Antibody Fv design against a Mucilaginibacter CHC2 zinc finger domain

The site on this CHC2 zinc finger domain-containing protein from Mucilaginibacter poses a problem of mixed chemistry. Short strands and loops place hydrophobic side chains beside charges of both signs and exposed backbone. A binder has to cover the greasy parts while finding partners for the polar groups it buries.

Target sequence: MTILAGVITANFYMSVTSSNLVNLAAKYMILKESRRSLRGQCPFHEDAGESLMISPDKNIFKCFGCGKEGGPAEFKFAIEQLNKA

Starting Fv: VH: DVQLQESGPSLVKPSQTLSLTCSVTGDSSDFTSWSWIRKFPGNRLEYMGYVVDDEFPQYNPSLKSRISITRDTSKNQYYLDLNSVTTEDTATYYCANNPGEYWGQGTLVTVSA VL: DIVLTQSPATLSVTPGNSVSLSCRASQSVRDFLHWYQQKSHESPRLLIKYVSTLLSGIPSRFSGSGSGTDFTLSINSVETEDFGMYFCQQSYKWPYTFGGGTKLEIK

Modelled complex:
Amino acid sequence: MTILAGVITANFYMSVTSSNLVNLAAKYMILKESRRSLRGQCPFHEDAGESLMISPDKNIFKCFGCGKEGGPAEFKFAIEQLNKA
Amino acid sequence: DVQLQESGPSLVKPSQTLSLTCSVTGDSSDFTSWSWIRKFPGNRLEYMGYVVDDEFPQYNPSLKSRISITRDTSKNQYYLDLNSVTTEDTATYYCANNPGEYWGQGTLVTVSA
Amino acid sequence: DIVLTQSPATLSVTPGNSVSLSCRASQSVRDFLHWYQQKSHESPRLLIKYVSTLLSGIPSRFSGSGSGTDFTLSINSVETEDFGMYFCQQSYKWPYTFGGGTKLEIK
């Protein structure tokens, strides 16, 4: 591990621990680091891969598969749609 | 504003590899993924694939191992390679996002001997 | 793959009249259903995303409805610029698929 990698990871870590969206999304999906973002399987559609990305410092997400995007409110709304009969 | 342009050959011989480039300008969004879509004669559209974070492609199973989609973020370019083409691959090829708010103008590729 | 069946295949209409275009999915796509217009020699144009969300710049005479497997695109008071092909597309289950299209033509 380089000092540069450690510094970048520390700033990213602070963004992750303070992100309302990350805390919300972690209840519904497994998140992995991907450069300066988080990545995981989208919970809103039948994702064959890991198409959903989160930017913790900007508090936004986008699924590259199904196109759903937004902040914590949009994520919560999309999760609530899954529970409708 | 975002603009897309497809480029590449308009005529390809059977068994060759079709290679196309999508050039993207005006994109300032944090998350951008571009897809390849083609339209056959007779108005049938096919979603070919996309790539997440330059590493994780999703390819239509109908194309199996013939397709490769890659991104060069330093040039803001996306590449489609379709190998072992046949006349049934004759189509207009588009790059677009999903849902498709932005589309290139499309490029007609004819596969003919 | 999820099959989207559009009907009718061709719809002839006199400008000023209203029409509805149908898209039926072979299994639920929830609200991941989008509508495109494509005129001759042009790229597709997104009209409506997620069933009913009208894109900026699209005239308000366009609207969408439905859920699950049955979806409708409505055009109130068709104008001459509206003639062309209309496609539905699902982004719920990979591979994403398009309907076969409805041709809207002048009567």

Binder residues carry a VH or VL prefix and are numbered sequentially along each chain; residues without a prefix belong to the target. Every structure and effect described here is computed rather than measured. Each mutant is made from the parent, the best design so far, and compared with it.

The first mutant combines VH S33N, Y50E and D53Y. In the parent, VH S33 rests on F64, VH Y50 covers F64 and G65 and hydrogen bonds to S51, and VH D53 touches M53 and bonds to S34. Modelling suggests that the set greatly hinders recognition. No reliable pose emerges. A charge beside F64 could be costly, but the three effects cannot be separated.

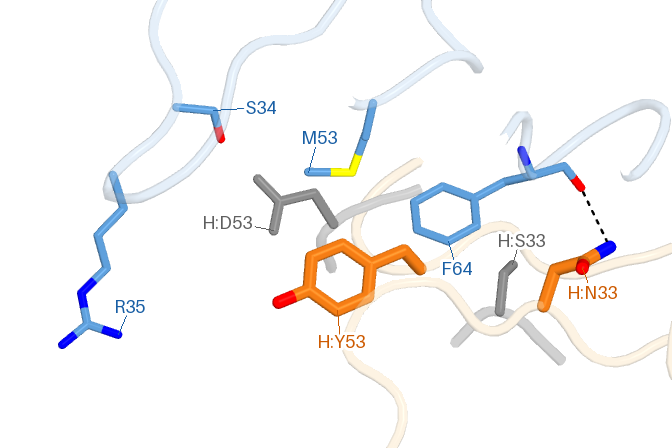
VH D53Y and S33N near S34, R35, M53 and F64, with old side chains gray, new ones orange and target residues blue. Here and below, any dashes link polar atoms that lie close in one sampled model; a bond that most other predictions lack is treated as absent in the text.

VL D31E and K93P alter an aspartate that grazes K68 and a lysine that forms a salt bridge with E46. Predicted affinity falls steeply, and the complex cannot be placed with confidence. Proline removes the charge and may distort CDR-L3, although either mutation could contribute.

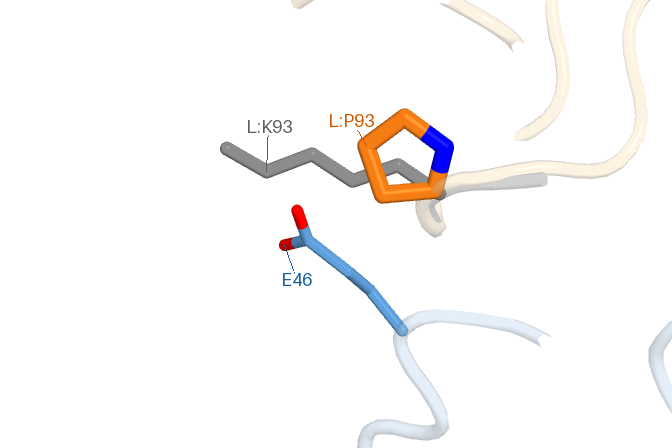
VL K93P and E46, with the mutant laid onto the parent's pose.

VH F56L and VL S91Y replace a ring lying on R39 and a serine bonded to the C66 backbone. Binding is called weaker in the prediction. The leucine meets E50 instead, while the tyrosine touches C66 without the hydrogen bond. VL R30 and VL Y96 also lose backbone bonds, suggesting that the larger residue may displace the light chain.

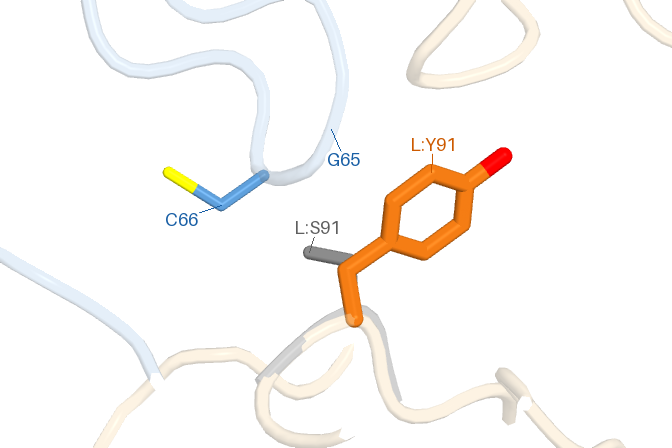
VL S91Y beside G65 and C66.

VH S33A removes just the hydroxyl from the serine against F64. It is predicted to make a far poorer binder than the parent. Alanine still touches F64, and VH D53 loses contact with M53, which hardly explains so large an effect. The hydroxyl may help organize the binder's own loops.

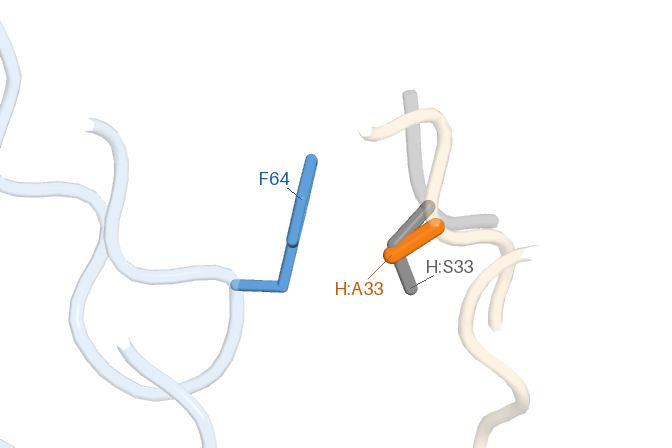
VH S33A beside F64.

VH Y50F deletes the hydroxyl that bonds to S51 and keeps the ring over F64 and G65. Predicted recognition is about equal to the parent's, so the tyrosine stays. The ring retains its packing, and VH Q58 picks up hydrogen bonds to D47 and S51, perhaps compensating for the missing one.

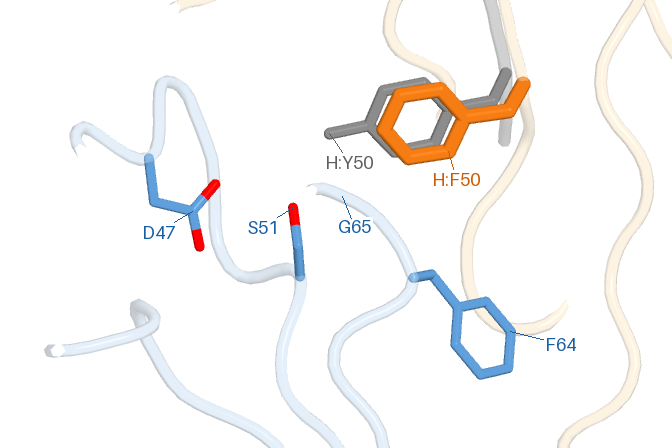
VH Y50F among D47, S51, F64 and G65.

VL D31G and Y50I change two neighbours of K68: the aspartate brushes it, while the tyrosine lies along it and bonds to the backbone of C66 and K68. The model suggests that the pair hinders recognition. Glycine makes no steady contact, and isoleucine keeps the packing but has no hydroxyl to offer. The lost backbone bonds are a plausible cause, which a new salt bridge from VL K49 to E69 does not offset.

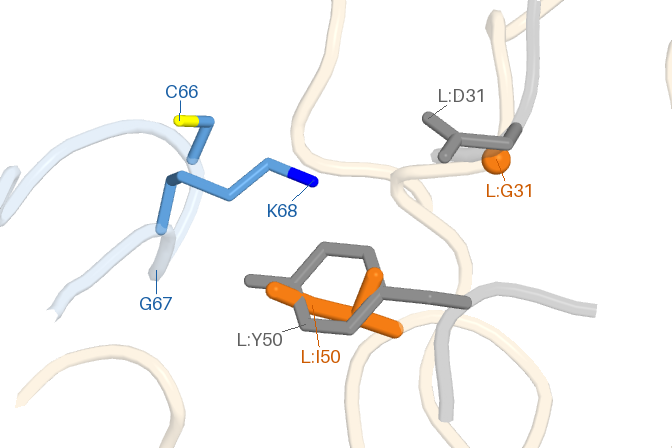
VL Y50I and D31G near C66, G67 and K68.

The next mutant carries VH F56Y, VH N98D and VL Y96I. The old residues respectively pack on R39, bond to the G65 backbone, and both touch and bond to H45 and G65. The result is a predicted loss of affinity. VH Y56 adds a bond to S34 and VH D98 pairs with K62, but VL I96 scarcely reaches G65. The new polar pairs probably cannot repay the lost hold on H45 and G65.

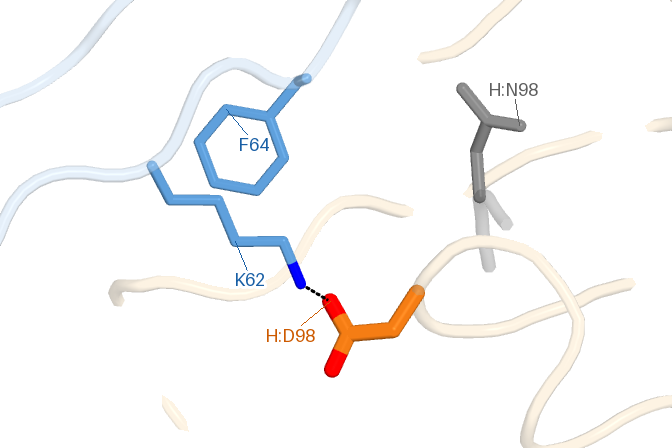
VH N98D near K62 and F64, with the parent laid onto the new pose.

VH D30E and VL S91T each add a carbon. The aspartate touches I60 and pairs with K58, and the serine bonds to the C66 backbone. Computed binding improves, and this mutant becomes the parent. Glutamate keeps the salt bridge and also reaches S55, while threonine preserves the C66 bond, though VL Y96 loses its bond to G65. Either or both may fill space better without sacrificing polar chemistry.

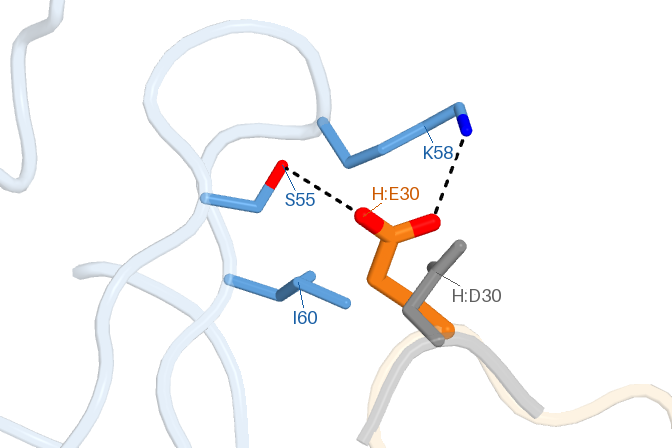
VH D30E with S55, K58 and I60.

VL K93Y puts a ring in place of the lysine paired with E46. It is predicted to leave a poorer binder. Tyrosine still lies against E46, but the salt bridge is gone, as is the bond from VL T91 to C66. Packing alone seems an inadequate substitute for the opposite charge.

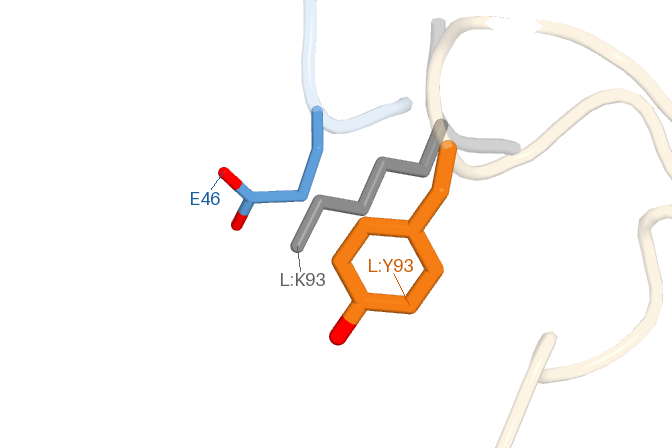
VL K93Y beside E46.

VH Y50M exchanges the ring contacting S51, F64 and G65 for a flexible chain. Predicted recognition is much poorer than in the parent. Methionine touches only F64, and VH V52 and VH D53 lose their contacts with S51 and S34. Since phenylalanine is tolerated here, the broad hydrophobic ring appears to matter more than its hydroxyl.

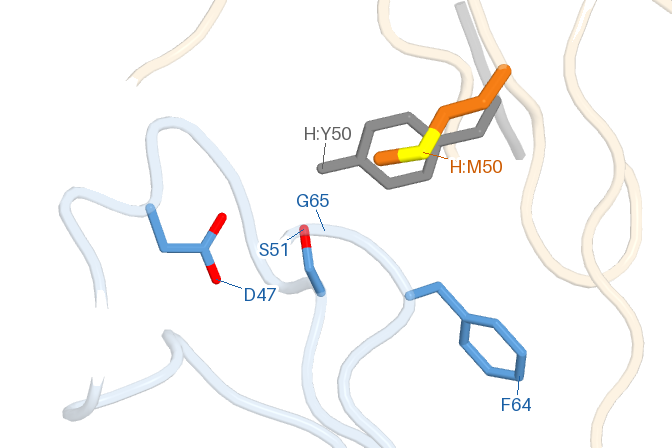
VH Y50M among D47, S51, F64 and G65.

VH E30Y and F31L alter the glutamate paired with K58 and the phenylalanine nestled among S37, M53 to S55, I60 to K62, and F64. Modelling suggests that they severely hinder recognition. Leucine keeps those contacts except S37. Tyrosine hydrogen bonds to K58 but gives up the salt bridge, S55 and I60, making it the likelier culprit, though it is not tested alone.

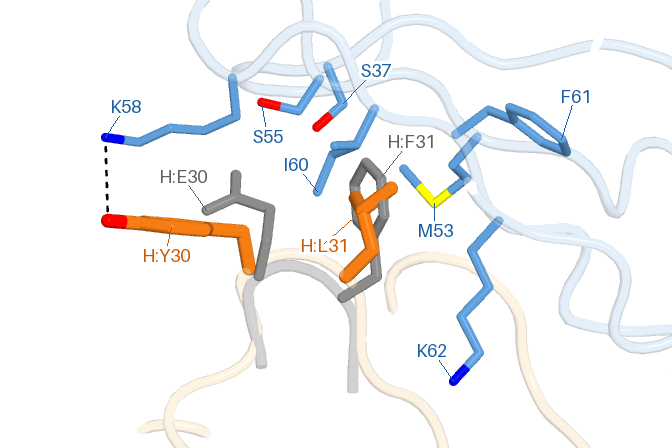
VH F31L and E30Y near S37, M53, S55, K58, I60, F61 and K62.

VH Y50H, D53R and D54E change the ring over F64 and two aspartates that, in this parent, form salt bridges with R35. Predicted affinity drops sharply. Histidine barely meets F64, and the glutamate finds no steady partner. Arginine bonds to S34 and S37 but sits close to the like charge of R35, so repulsion and lost packing may both contribute.

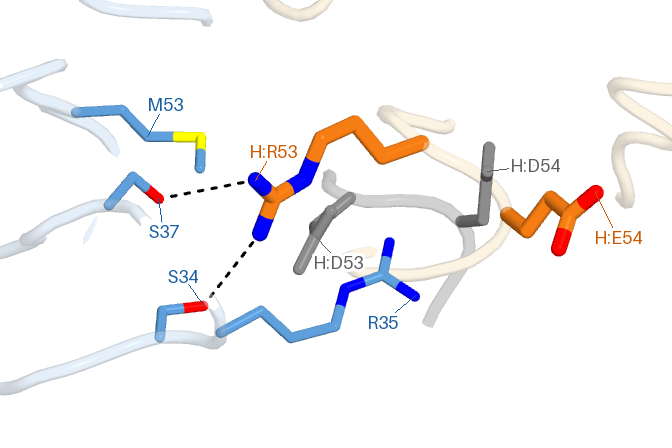
VH D53R and D54E near S34, R35, S37 and M53, with the parent laid onto the new pose.

VH F31L, E55D and F56Y replace the ring against M53 and I60, an acid grazing R35, and the ring on R39. The prediction calls binding improved, and all three pass into the new parent. Leucine lets go of S37 and F64, the aspartate still only grazes R35, and tyrosine spreads across R39, G49 and E50. VH V52 gains R39 and E50, and VH D53 pairs with R39. A closer fit of CDR-H2 may explain the gain, but no single mutation can be credited.

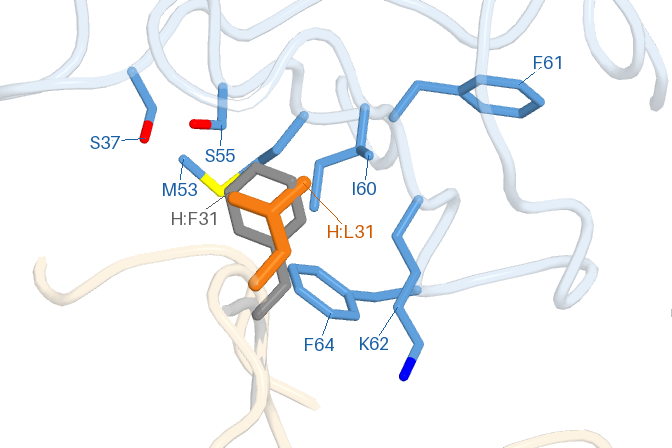
VH F31L among S37, M53, S55, I60, F61, K62 and F64.

VH S33A and N98S shrink the serine on F64 and the asparagine bonded to the G65 backbone. The mutant is expected to be a much poorer binder. Alanine stays on F64, the new serine bonds to the F64 backbone, and VH Y50 loses its packing on S51 and G65. VH S33A is the suspect, given its earlier effect alone.

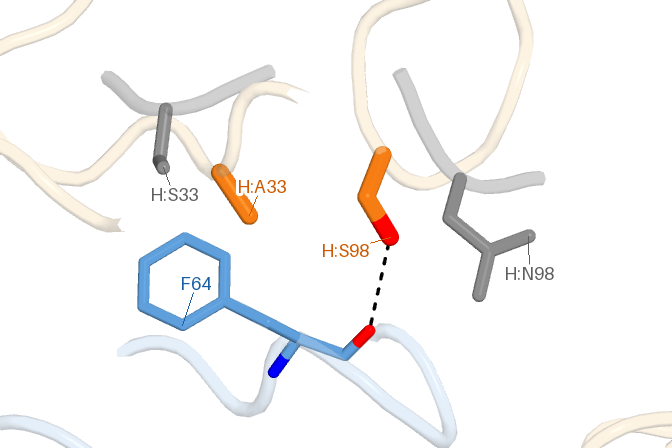
VH N98S and S33A beside F64, with the parent laid onto the new pose.

VH T32Y, S33A and P99D change a threonine that brushes F64, the serine resting on it, and a proline skimming C66 and G67. Predicted recognition is far below the parent's, with no dependable pose. VH S33A could account for this, leaving the other two mutations unresolved.

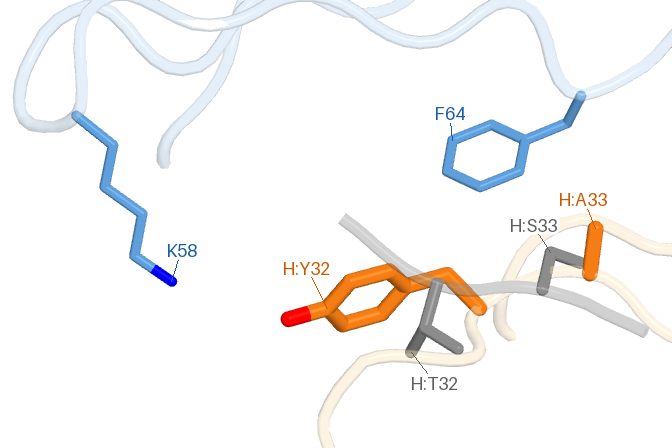
VH T32Y and S33A near K58 and F64.

VH N98S alone shortens the residue bonded to the G65 backbone. The model suggests that it enhances recognition, and it is carried forward. Serine keeps the same bond, so the contacts do not explain the gain; the smaller group may simply fit more easily. This further implicates VH S33A in the earlier double mutant.

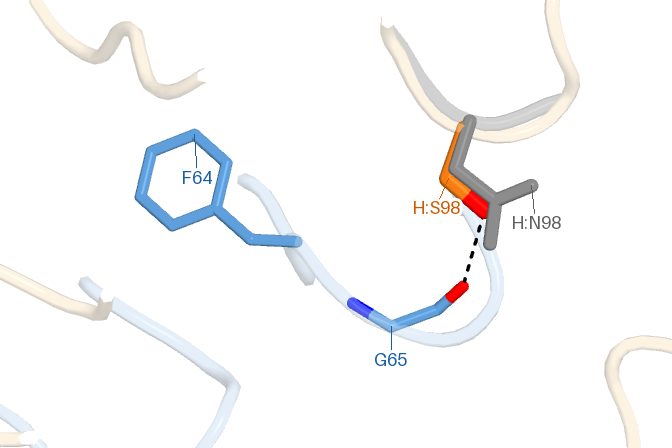
VH N98S beside F64 and G65.

The best design overall carries VH D30E, F31L, E55D, F56Y and N98S with VL S91T. It is predicted to bind far better than the start, with a confidently modelled interface.

Final Fv: VH: DVQLQESGPSLVKPSQTLSLTCSVTGDSSELTSWSWIRKFPGNRLEYMGYVVDDDYPQYNPSLKSRISITRDTSKNQYYLDLNSVTTEDTATYYCANSPGEYWGQGTLVTVSA VL: DIVLTQSPATLSVTPGNSVSLSCRASQSVRDFLHWYQQKSHESPRLLIKYVSTLLSGIPSRFSGSGSGTDFTLSINSVETEDFGMYFCQQTYKWPYTFGGGTKLEIK

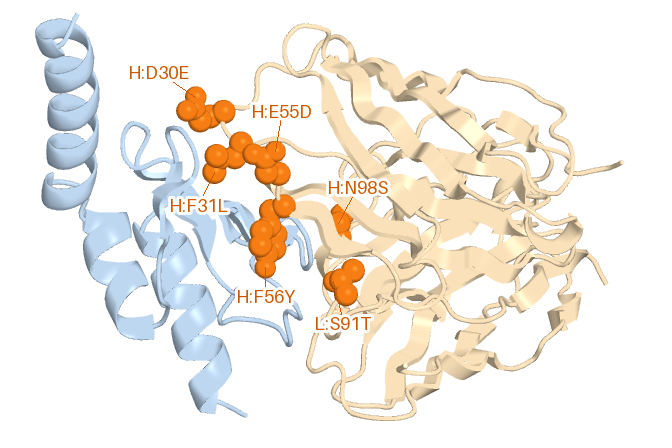
The final complex, with the target pale blue, the binder pale orange and side chains that differ from the start as orange spheres.

The predictions favor a hydrophobic residue at VH 31 against M53 and I60, tyrosine or phenylalanine at VH 50 over F64 and G65, and serine at VH 33 beside F64. The backbone from G65 to K68 suits neutral hydroxyl groups: serine at VH 98, threonine at VL 91 and tyrosine at VL 50. Aromatic residues at VH 56 and VL 96 cover R39 and H45 respectively. Around these, the favored charges are glutamate at VH 30 near S55 and K58, acids at VH 53 to 55 facing R35 and R39, and lysine at VL 93 opposite E46. Several of these preferences rest on combined mutations. The clearest things to avoid are alanine at VH 33, methionine at VH 50 and loss of the charge at VL 93, with weaker evidence against bulk at VL 91 and a positive charge near R35.